# Mutational analysis of a helical minibinder against a CopC family protein

A threonine on a strand of the target, a copper resistance CopC family protein from Alphaproteobacteria, met the starting minibinder in several ways at once: nonpolar side chains packed against it, and an arginine hydrogen-bonded to both its side chain and its backbone. Nearby loops supplied a mixture of hydrophobic and charged residues.

Target sequence: MKTLRILIAGAVSSLLFVSTAWPHAHLDRASPAERAEETTSPAAVTLTFTQEIELTLSSIKVTNGKGEPIPTGAPENVGGNRKSLRVGLPRLAPGVYKVDWAVTSVDTHRVDGSYTFAIKP

Starting binder: SNAADELIEEIERKIRFIRRIQNRIYREKRNNKGGDAAVIREIRFLQEALRKLIEALIRDIARLFRVLAASQ

Predicted starting complex, target first:
Amino acid sequence: MKTLRILIAGAVSSLLFVSTAWPHAHLDRASPAERAEETTSPAAVTLTFTQEIELTLSSIKVTNGKGEPIPTGAPENVGGNRKSLRVGLPRLAPGVYKVDWAVTSVDTHRVDGSYTFAIKP
Amino acid sequence: SNAADELIEEIERKIRFIRRIQNRIYREKRNNKGGDAAVIREIRFLQEALRKLIEALIRDIARLFRVLAASQ
């Protein structure tokens, strides 16, 4: 009876440990921020994550309010910061823009998300 | 020389990451004896990621040779 209870307790502890031990990269900061209302055309989209990301396996896509893609520069880290992801932007007209991002963490897990920002007239 | 050293470090990081991807593919295949569709999709993503990383690694190695040749 004690041996069975020890085995069950060990199994439960292992499940709880596994549930809490699977970290993924999460978006920490964005510029432009989610739902920001910018007064000027931002030069770039810059994202910072909670873990280092693999640049080769990471992307940012930007679309306008009509769903048309905005051409961007190549993805890069900011100043050698491997938690960061940036793409340059052309000059943008006033309107609403959607950012779709996807990153692969150095832990091999992919995470993605999206948000919007606006440029005031 | 510092440019070559930085490239060597990046190449080494990429090789270690490639091995982590390969190890994860192996583990996911062993753990998916029931053929779970979500696991199959993840394996396909990891295989495509591996292809992109190997292509990037080849480019980094080519760049290293150019840097070394220029340094004399």

All structures were modeled, and every statement about binding is a prediction from those models rather than a measurement. Each round mutated the best design so far, called the parent. Mutations always refer to the binder.

1. R13F/E48R/R59E replaced Arg13 on helix 1, which lay against the like-charged target Arg82, and reversed two helix 2 charges that had no steady target contact. The variant scored below the parent. Phe13 packed against target Arg82 and Val106, and binder Ala56 met target Thr56. These contacts did not explain the loss, which may have come from the charge reversals.

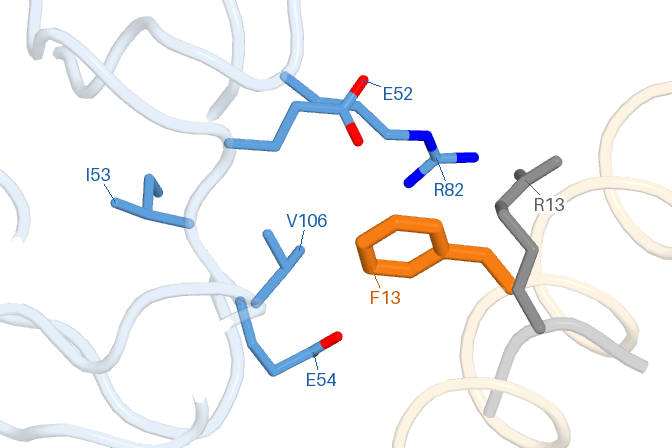
R13F near target Glu54, Arg82 and Val106, with the old side chain in gray, the new one in orange and target residues in blue. Here and below, any dashes link polar atoms that lie close in one sampled model; the text follows the consensus of the predictions, so the two can differ.

2. F17Y/L46Y/A49L enlarged three side chains. Phe17 had sat among target Glu54, Leu57, Val106 and Thr108, while Leu46 grazed Thr108 and Ala49 rested on Leu57. Predicted binding was far weaker, and no reliable pose emerged. The added bulk may have crowded the center of the interface.

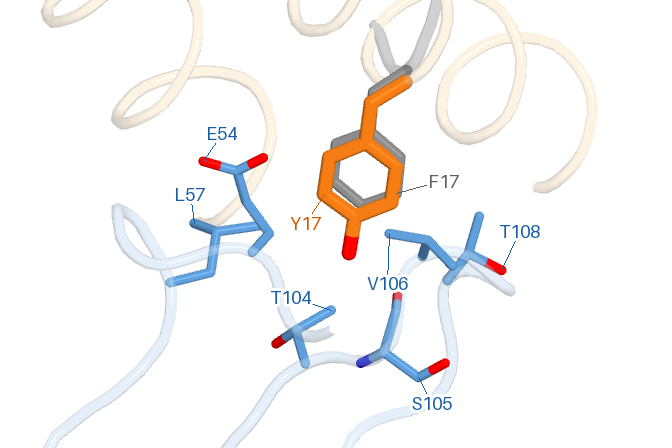
F17Y, overlaid on the parent's pose, among target Glu54, Leu57, Val106 and Thr108.

3. K14M/I21F altered Lys14, at the fringe of target Glu54 and Thr56, and Ile21, which packed against target Thr108. The pair was predicted to be harmful. Met14 stayed peripheral, whereas Phe21 also reached target Leu57 and Thr104. A poorly fitting ring or the loss of a positive charge near Glu54 could have outweighed that wider contact.

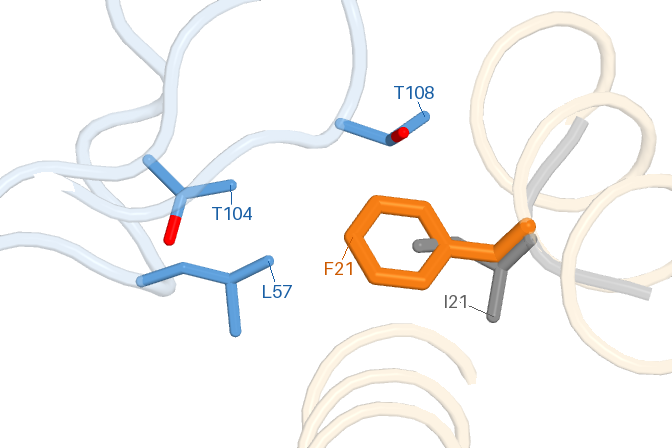
I21F beside target Leu57, Thr104 and Thr108, with the parent overlaid on the variant's pose.

4. K52V/A56S changed Lys52, which lay against target Leu57, and Ala56, which only brushed target Thr56. Predicted binding was essentially unchanged, and the parent was kept. Both new residues reproduced the old contacts, suggesting that position 52 offered Leu57 a hydrocarbon surface and did not need its charge.

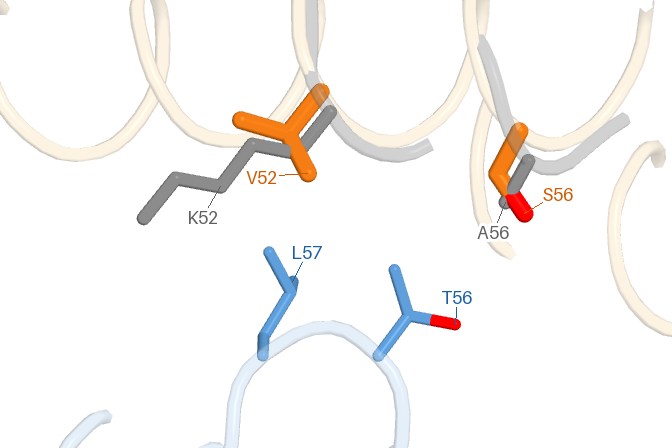
K52V/A56S next to target Thr56 and Leu57.

5. R13M/R24D removed the arginine beside target Arg82 and the arginine that hydrogen-bonded to target Thr108 and His109. The variant was predicted to bind much more weakly and could not be placed with confidence. Aspartate is short and cannot donate arginine's hydrogen bonds, making it a plausible cause.

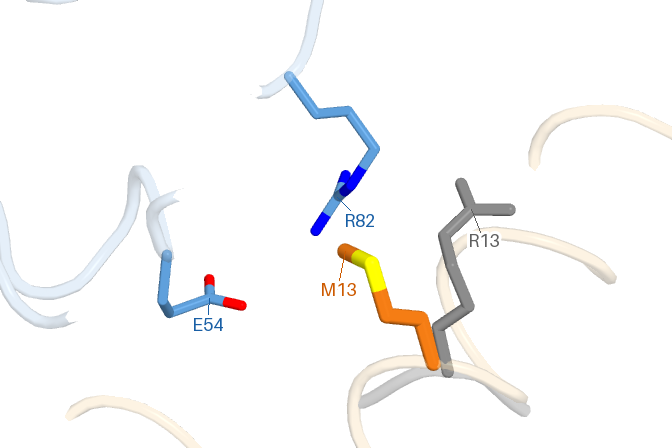
R13M, overlaid on the parent's pose, near target Glu54 and Arg82.

6. R20Y/I21V/R24V replaced Arg20, which hydrogen-bonded to the backbone of target Val106, along with Ile21 and Arg24, both in contact with target Thr108. The design scored far below the parent. Its pose was uncertain, perhaps because helix 1 had given up both arginines that held the target backbone.

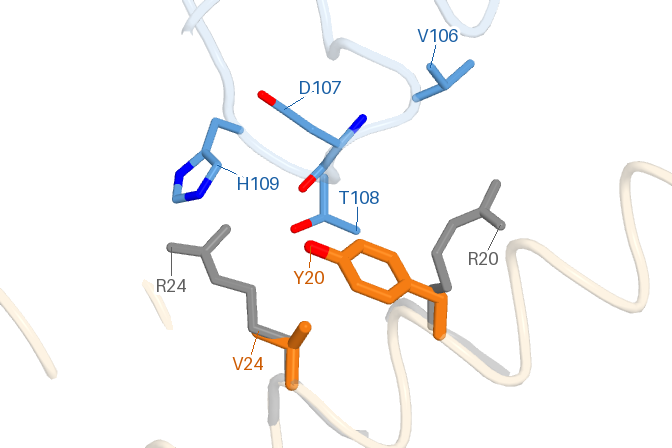
R20Y/R24V, overlaid on the parent's pose, along target Val106 to His109.

7. F17Y/R24E/F45L changed the central Phe17, the Arg24 bonded to target Thr108 and His109, and Phe45, which leaned on target Arg110. Predicted binding was sharply reduced, with no dependable pose to inspect. Glutamate would be a poor partner for a backbone carbonyl, although its effect could not be separated from the others.

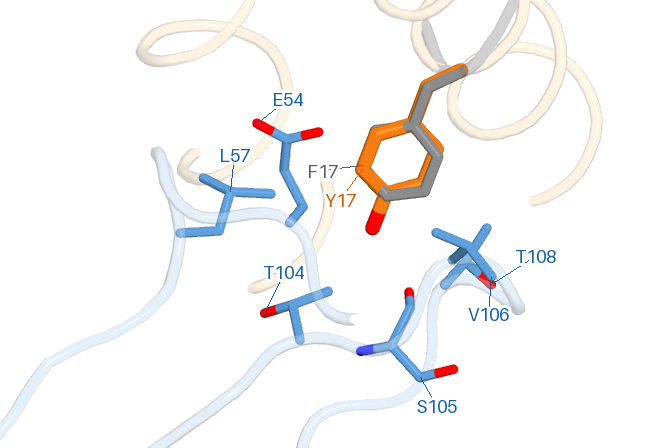
F17Y, superimposed on the parent's pose, facing target Leu57, Ser105, Val106 and Thr108.

8. R20Q/R24L put neutral residues in place of the arginines bonded to the backbone of target Val106 and Thr108. The combination was predicted to be very harmful, and the binding mode was unresolved. Because nothing else changed, at least one of these arginines appeared important.

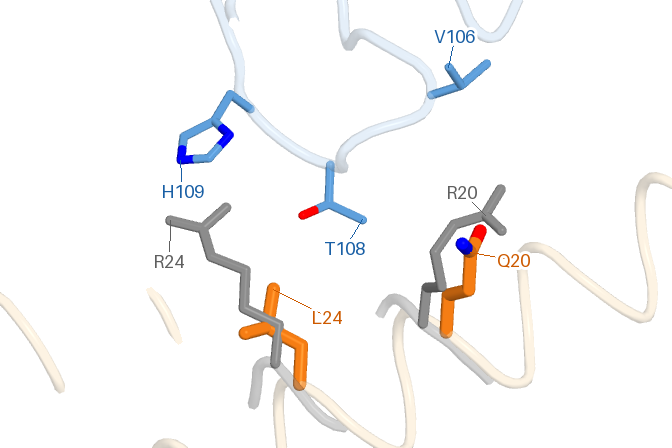
R20Q/R24L near target Val106, Thr108 and His109.

9. R24W/L46K/L53V altered Arg24 and Leu46, respectively bonded to and skimming target Thr108, and Leu53, which covered target Glu54, Thr56 and Leu57. Predicted binding was weaker. Trp24 made no lasting contact, and the shorter Val53 lost Thr56. Lys46 packed against Thr108 and hydrogen-bonded to its backbone, but apparently did not compensate.

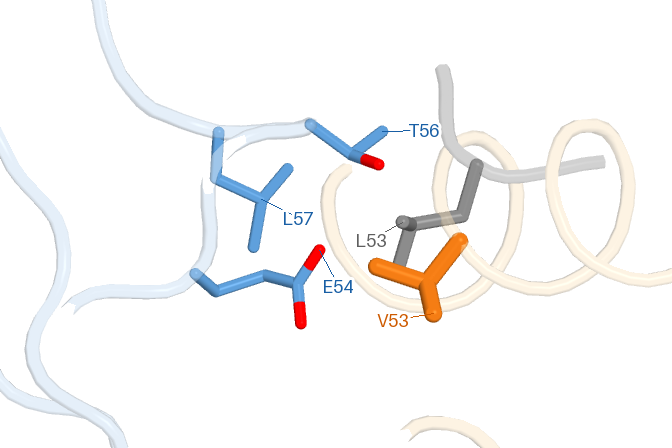
L53V beside target Glu54, Thr56 and Leu57.

10. R20K/R24I again exchanged the arginines that held target Val106 and Thr108, keeping a positive charge at position 20. The variant scored far below the parent and had no trustworthy pose. Charge at position 20 seemed insufficient to replace the hydrogen bonding of the two guanidinium groups.

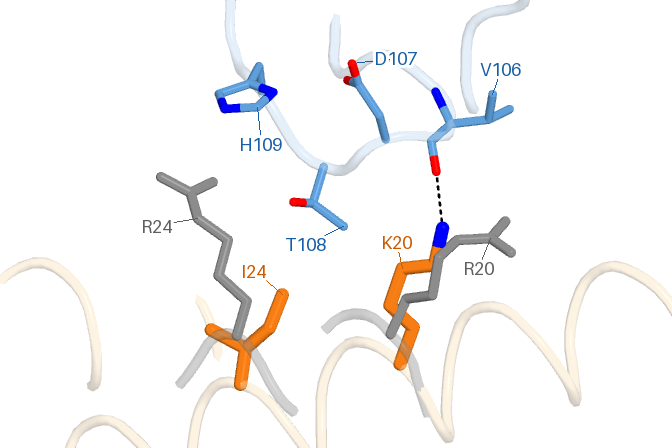
R20K/R24I alongside target Val106 to His109.

11. E9D/R13F/F45W changed Glu9, which had no steady contact, Arg13 beside target Arg82, and Phe45 on target Arg110. This design was predicted to bind more tightly and became the parent. Asp9 made a backbone hydrogen bond with Arg82, and Phe13 packed against target Glu52, Glu54, Arg82 and Val106. Trp45 spanned target Thr104 and Arg110, and binder Glu42 gained a salt bridge to Arg110. Relief of charge repulsion and broader aromatic packing probably outweighed two losses: Arg20's hydrogen bond to target Val106 and Arg24's packing against target His109. R13F had also appeared in round 1, so its accompanying mutations mattered.

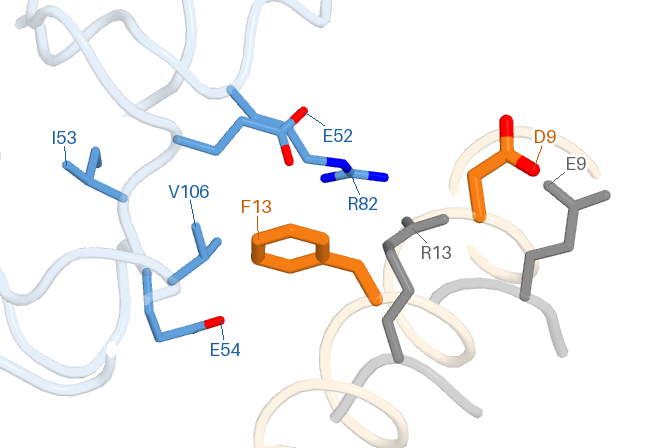
E9D/R13F near target Glu52, Glu54, Arg82 and Val106.

12. I21F/E42L replaced Ile21, on target Thr108, and Glu42, the salt-bridge partner of target Arg110. Predicted binding was reduced. Leu42 made no steady contact, although Arg20 regained its backbone bond to target Val106. Phe21 covered target Leu57, Thr104 and Thr108, while Phe17 lost Leu57 and Thr108 and Phe13 lost target Glu54. The new ring seemed to displace existing packing.

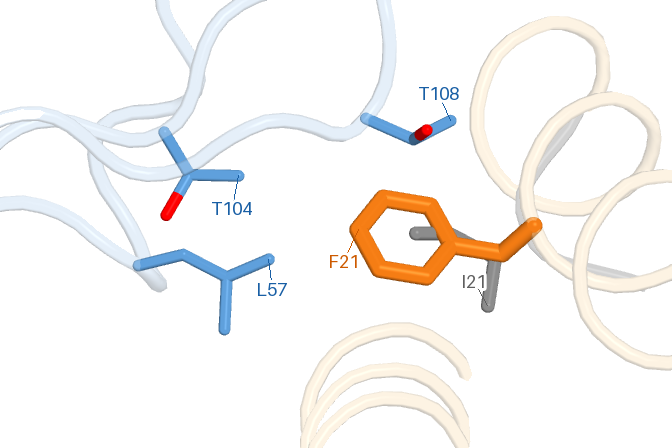
I21F against target Leu57, Thr104 and Thr108.

13. K14N/R24H changed Lys14, by now salt-bridged to target Glu54, and Arg24, bonded to the backbone and side chain of target Thr108. The variant was predicted to bind more weakly. Asn14 scarcely reached Glu54, His24 touched and hydrogen-bonded to Thr108 but missed its backbone, and Phe13 lost target Glu52. Both replacements probably lacked the necessary reach or charge.

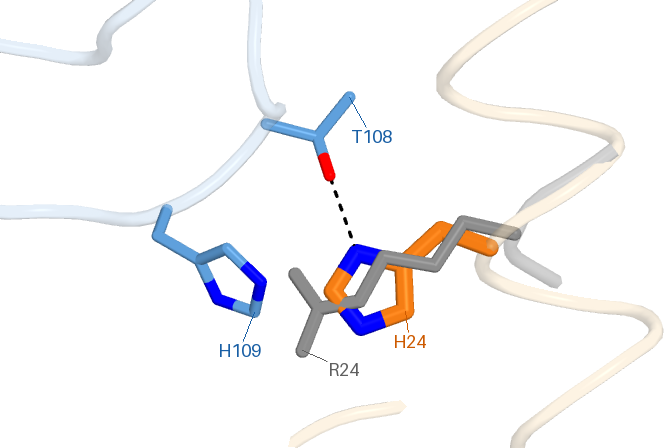
R24H beside target Thr108 and His109.

14. F17Y/R20S added a hydroxyl to Phe17, seated between target Glu54, Leu57 and the Thr104 to Thr108 segment, and shortened Arg20, which lay on target Val106. Predicted binding was much weaker. Tyr17 gained a hydrogen bond to the backbone of target Ser105 but lost Thr104, Ser20 left Val106, and Phe13 lost target Glu52. The new bond may not have repaid the lost packing and the cost of burying a hydroxyl.

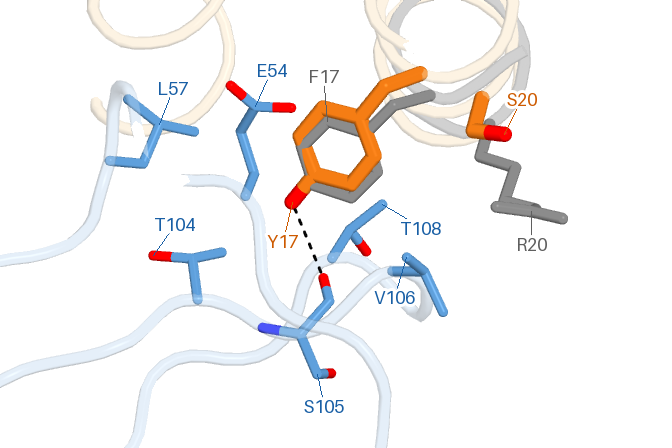
F17Y/R20S among target Glu54, Leu57, Ser105, Val106 and Thr108.

15. R20E/L46N/K52R altered Arg20 on target Val106, Leu46 at the edge of target Thr108, and Lys52 on target Leu57. The set was predicted to be strongly harmful and gave no reliable pose. Since position 52 had tolerated valine, the charge reversal or the polar Asn46 seemed a likelier cause.

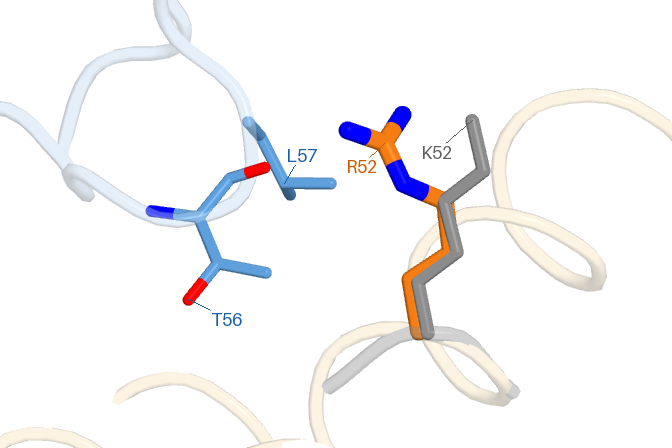
K52R, overlaid on the parent's pose, near target Thr56 and Leu57.

16. R24T/A49V introduced branched side chains for Arg24, bonded to target Thr108, and Ala49, against target Leu57. The design scored far below the parent, and its placement was uncertain. Threonine probably could not reach the target backbone, and valine may have crowded Leu57.

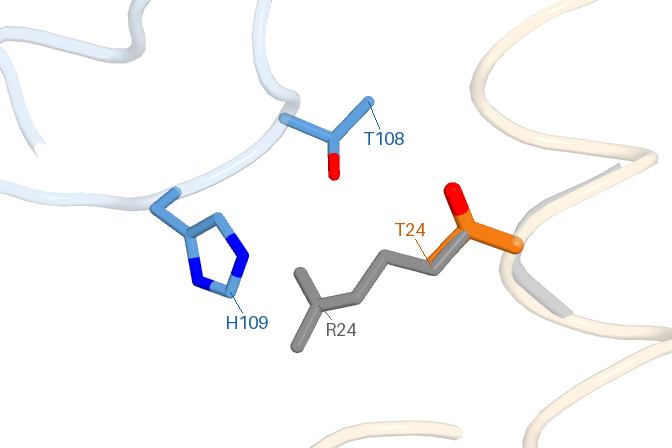
R24T, overlaid on the parent's pose, near target Thr108 and His109.

17. F17M/L46A/L53I changed the central Phe17, Leu46 at the margin of target Thr108, and Leu53 on target Glu54, Thr56 and Leu57. Predicted binding was improved, and all three mutations were carried forward. Met17 packed against target Glu54, Ser105, Val106 and Thr108, and Phe13 gained target Ile53. Ala46 made no steady contact, binder Ile53 lost Thr56, and Arg24 kept only its backbone bond to Thr108. The contacts alone did not explain the gain, but flexible methionine and small alanine may have let the helices settle better.

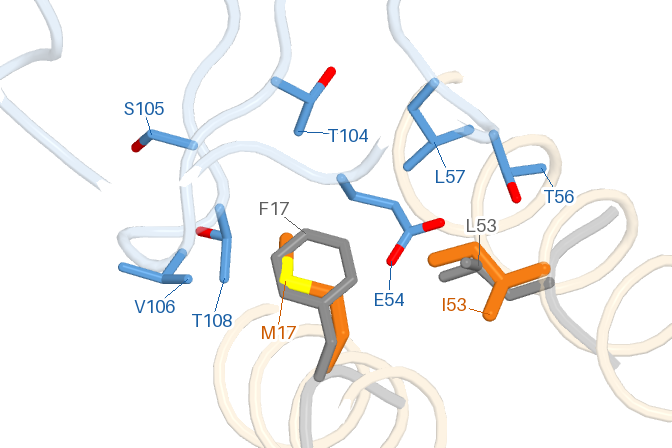
F17M/L53I facing target Glu54, Thr56, Leu57, Val106 and Thr108.

18. D9Q/K14H/E42D replaced Asp9, backbone-bonded to target Arg82, Lys14, now only grazing target Glu54 and Thr56, and Glu42, paired with target Arg110. The variant was predicted to bind far more weakly. Gln9 kept the backbone bond, His14 stayed marginal, and Arg20 recovered its bond to target Val106. However, Asp42 lost the salt bridge and Met17 lost target Thr108. Aspartate, one methylene shorter than glutamate, probably fell short of Arg110.

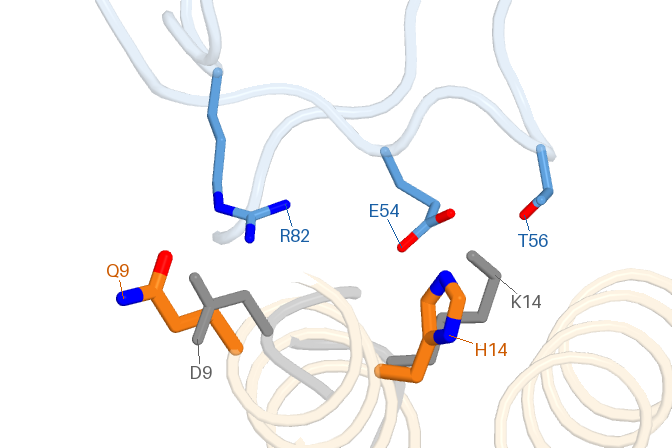
D9Q/K14H near target Glu54, Thr56 and Arg82.

19. I53L/D60L restored leucine in place of binder Ile53, which touched target Glu54 and Leu57, and replaced Asp60, which had no steady contact. The variant scored above the parent and succeeded it. Leu53 regained target Thr56, and Lys14 formed a salt bridge with Glu54 and a hydrogen bond with Thr56, while Phe13 lost target Ile53. Leu60 made no lasting contact, so any contribution was presumably indirect, perhaps freeing Lys14 from a competing negative charge.

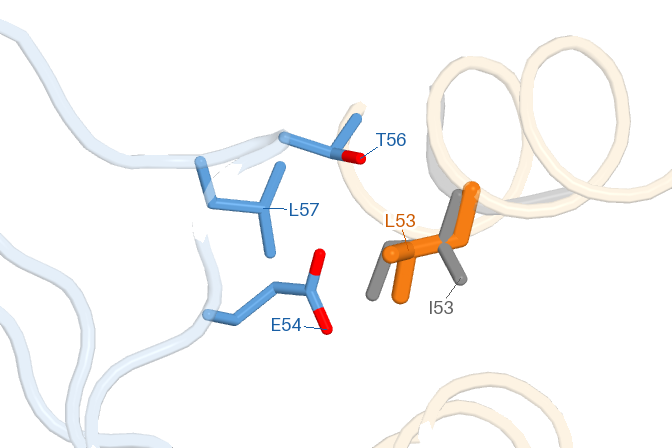
I53L beside target Glu54, Thr56 and Leu57.

The best design came from round 19. It carried E9D/R13F/F17M/F45W/L46A/D60L and was predicted to bind far more tightly than the starting binder.

Final binder: SNAADELIDEIEFKIRMIRRIQNRIYREKRNNKGGDAAVIREIRWAQEALRKLIEALIRLIARLFRVLAASQ

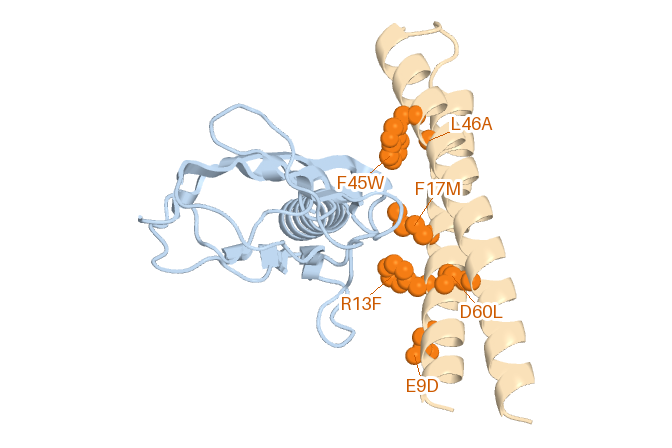
The final complex, with the target in pale blue, the binder in pale orange and side chains that differ from the start as orange spheres.

Because mutations were always combined, preferences at single positions remained inferences. At the center, the predictions favored nonpolar binder side chains of moderate size: Met17 and Ile21 against target Thr108, and Ala49 and Leu53 against target Leu57, where position 52 accepted lysine or valine. Aromatic residues suited the flanks, with Phe13 on target Arg82 and Trp45 on target Arg110. Long charged side chains completed the interface: Arg24 reached the backbone of target Thr108, Arg20 lay on target Val106, and Glu10, Lys14 and Glu42 paired with target Arg82, Glu54 and Arg110, respectively. The predictions disfavored every design that replaced binder Lys14, Arg20, Arg24 or Glu42, enlarged Ala49, or placed tyrosine at position 17 or phenylalanine at position 21.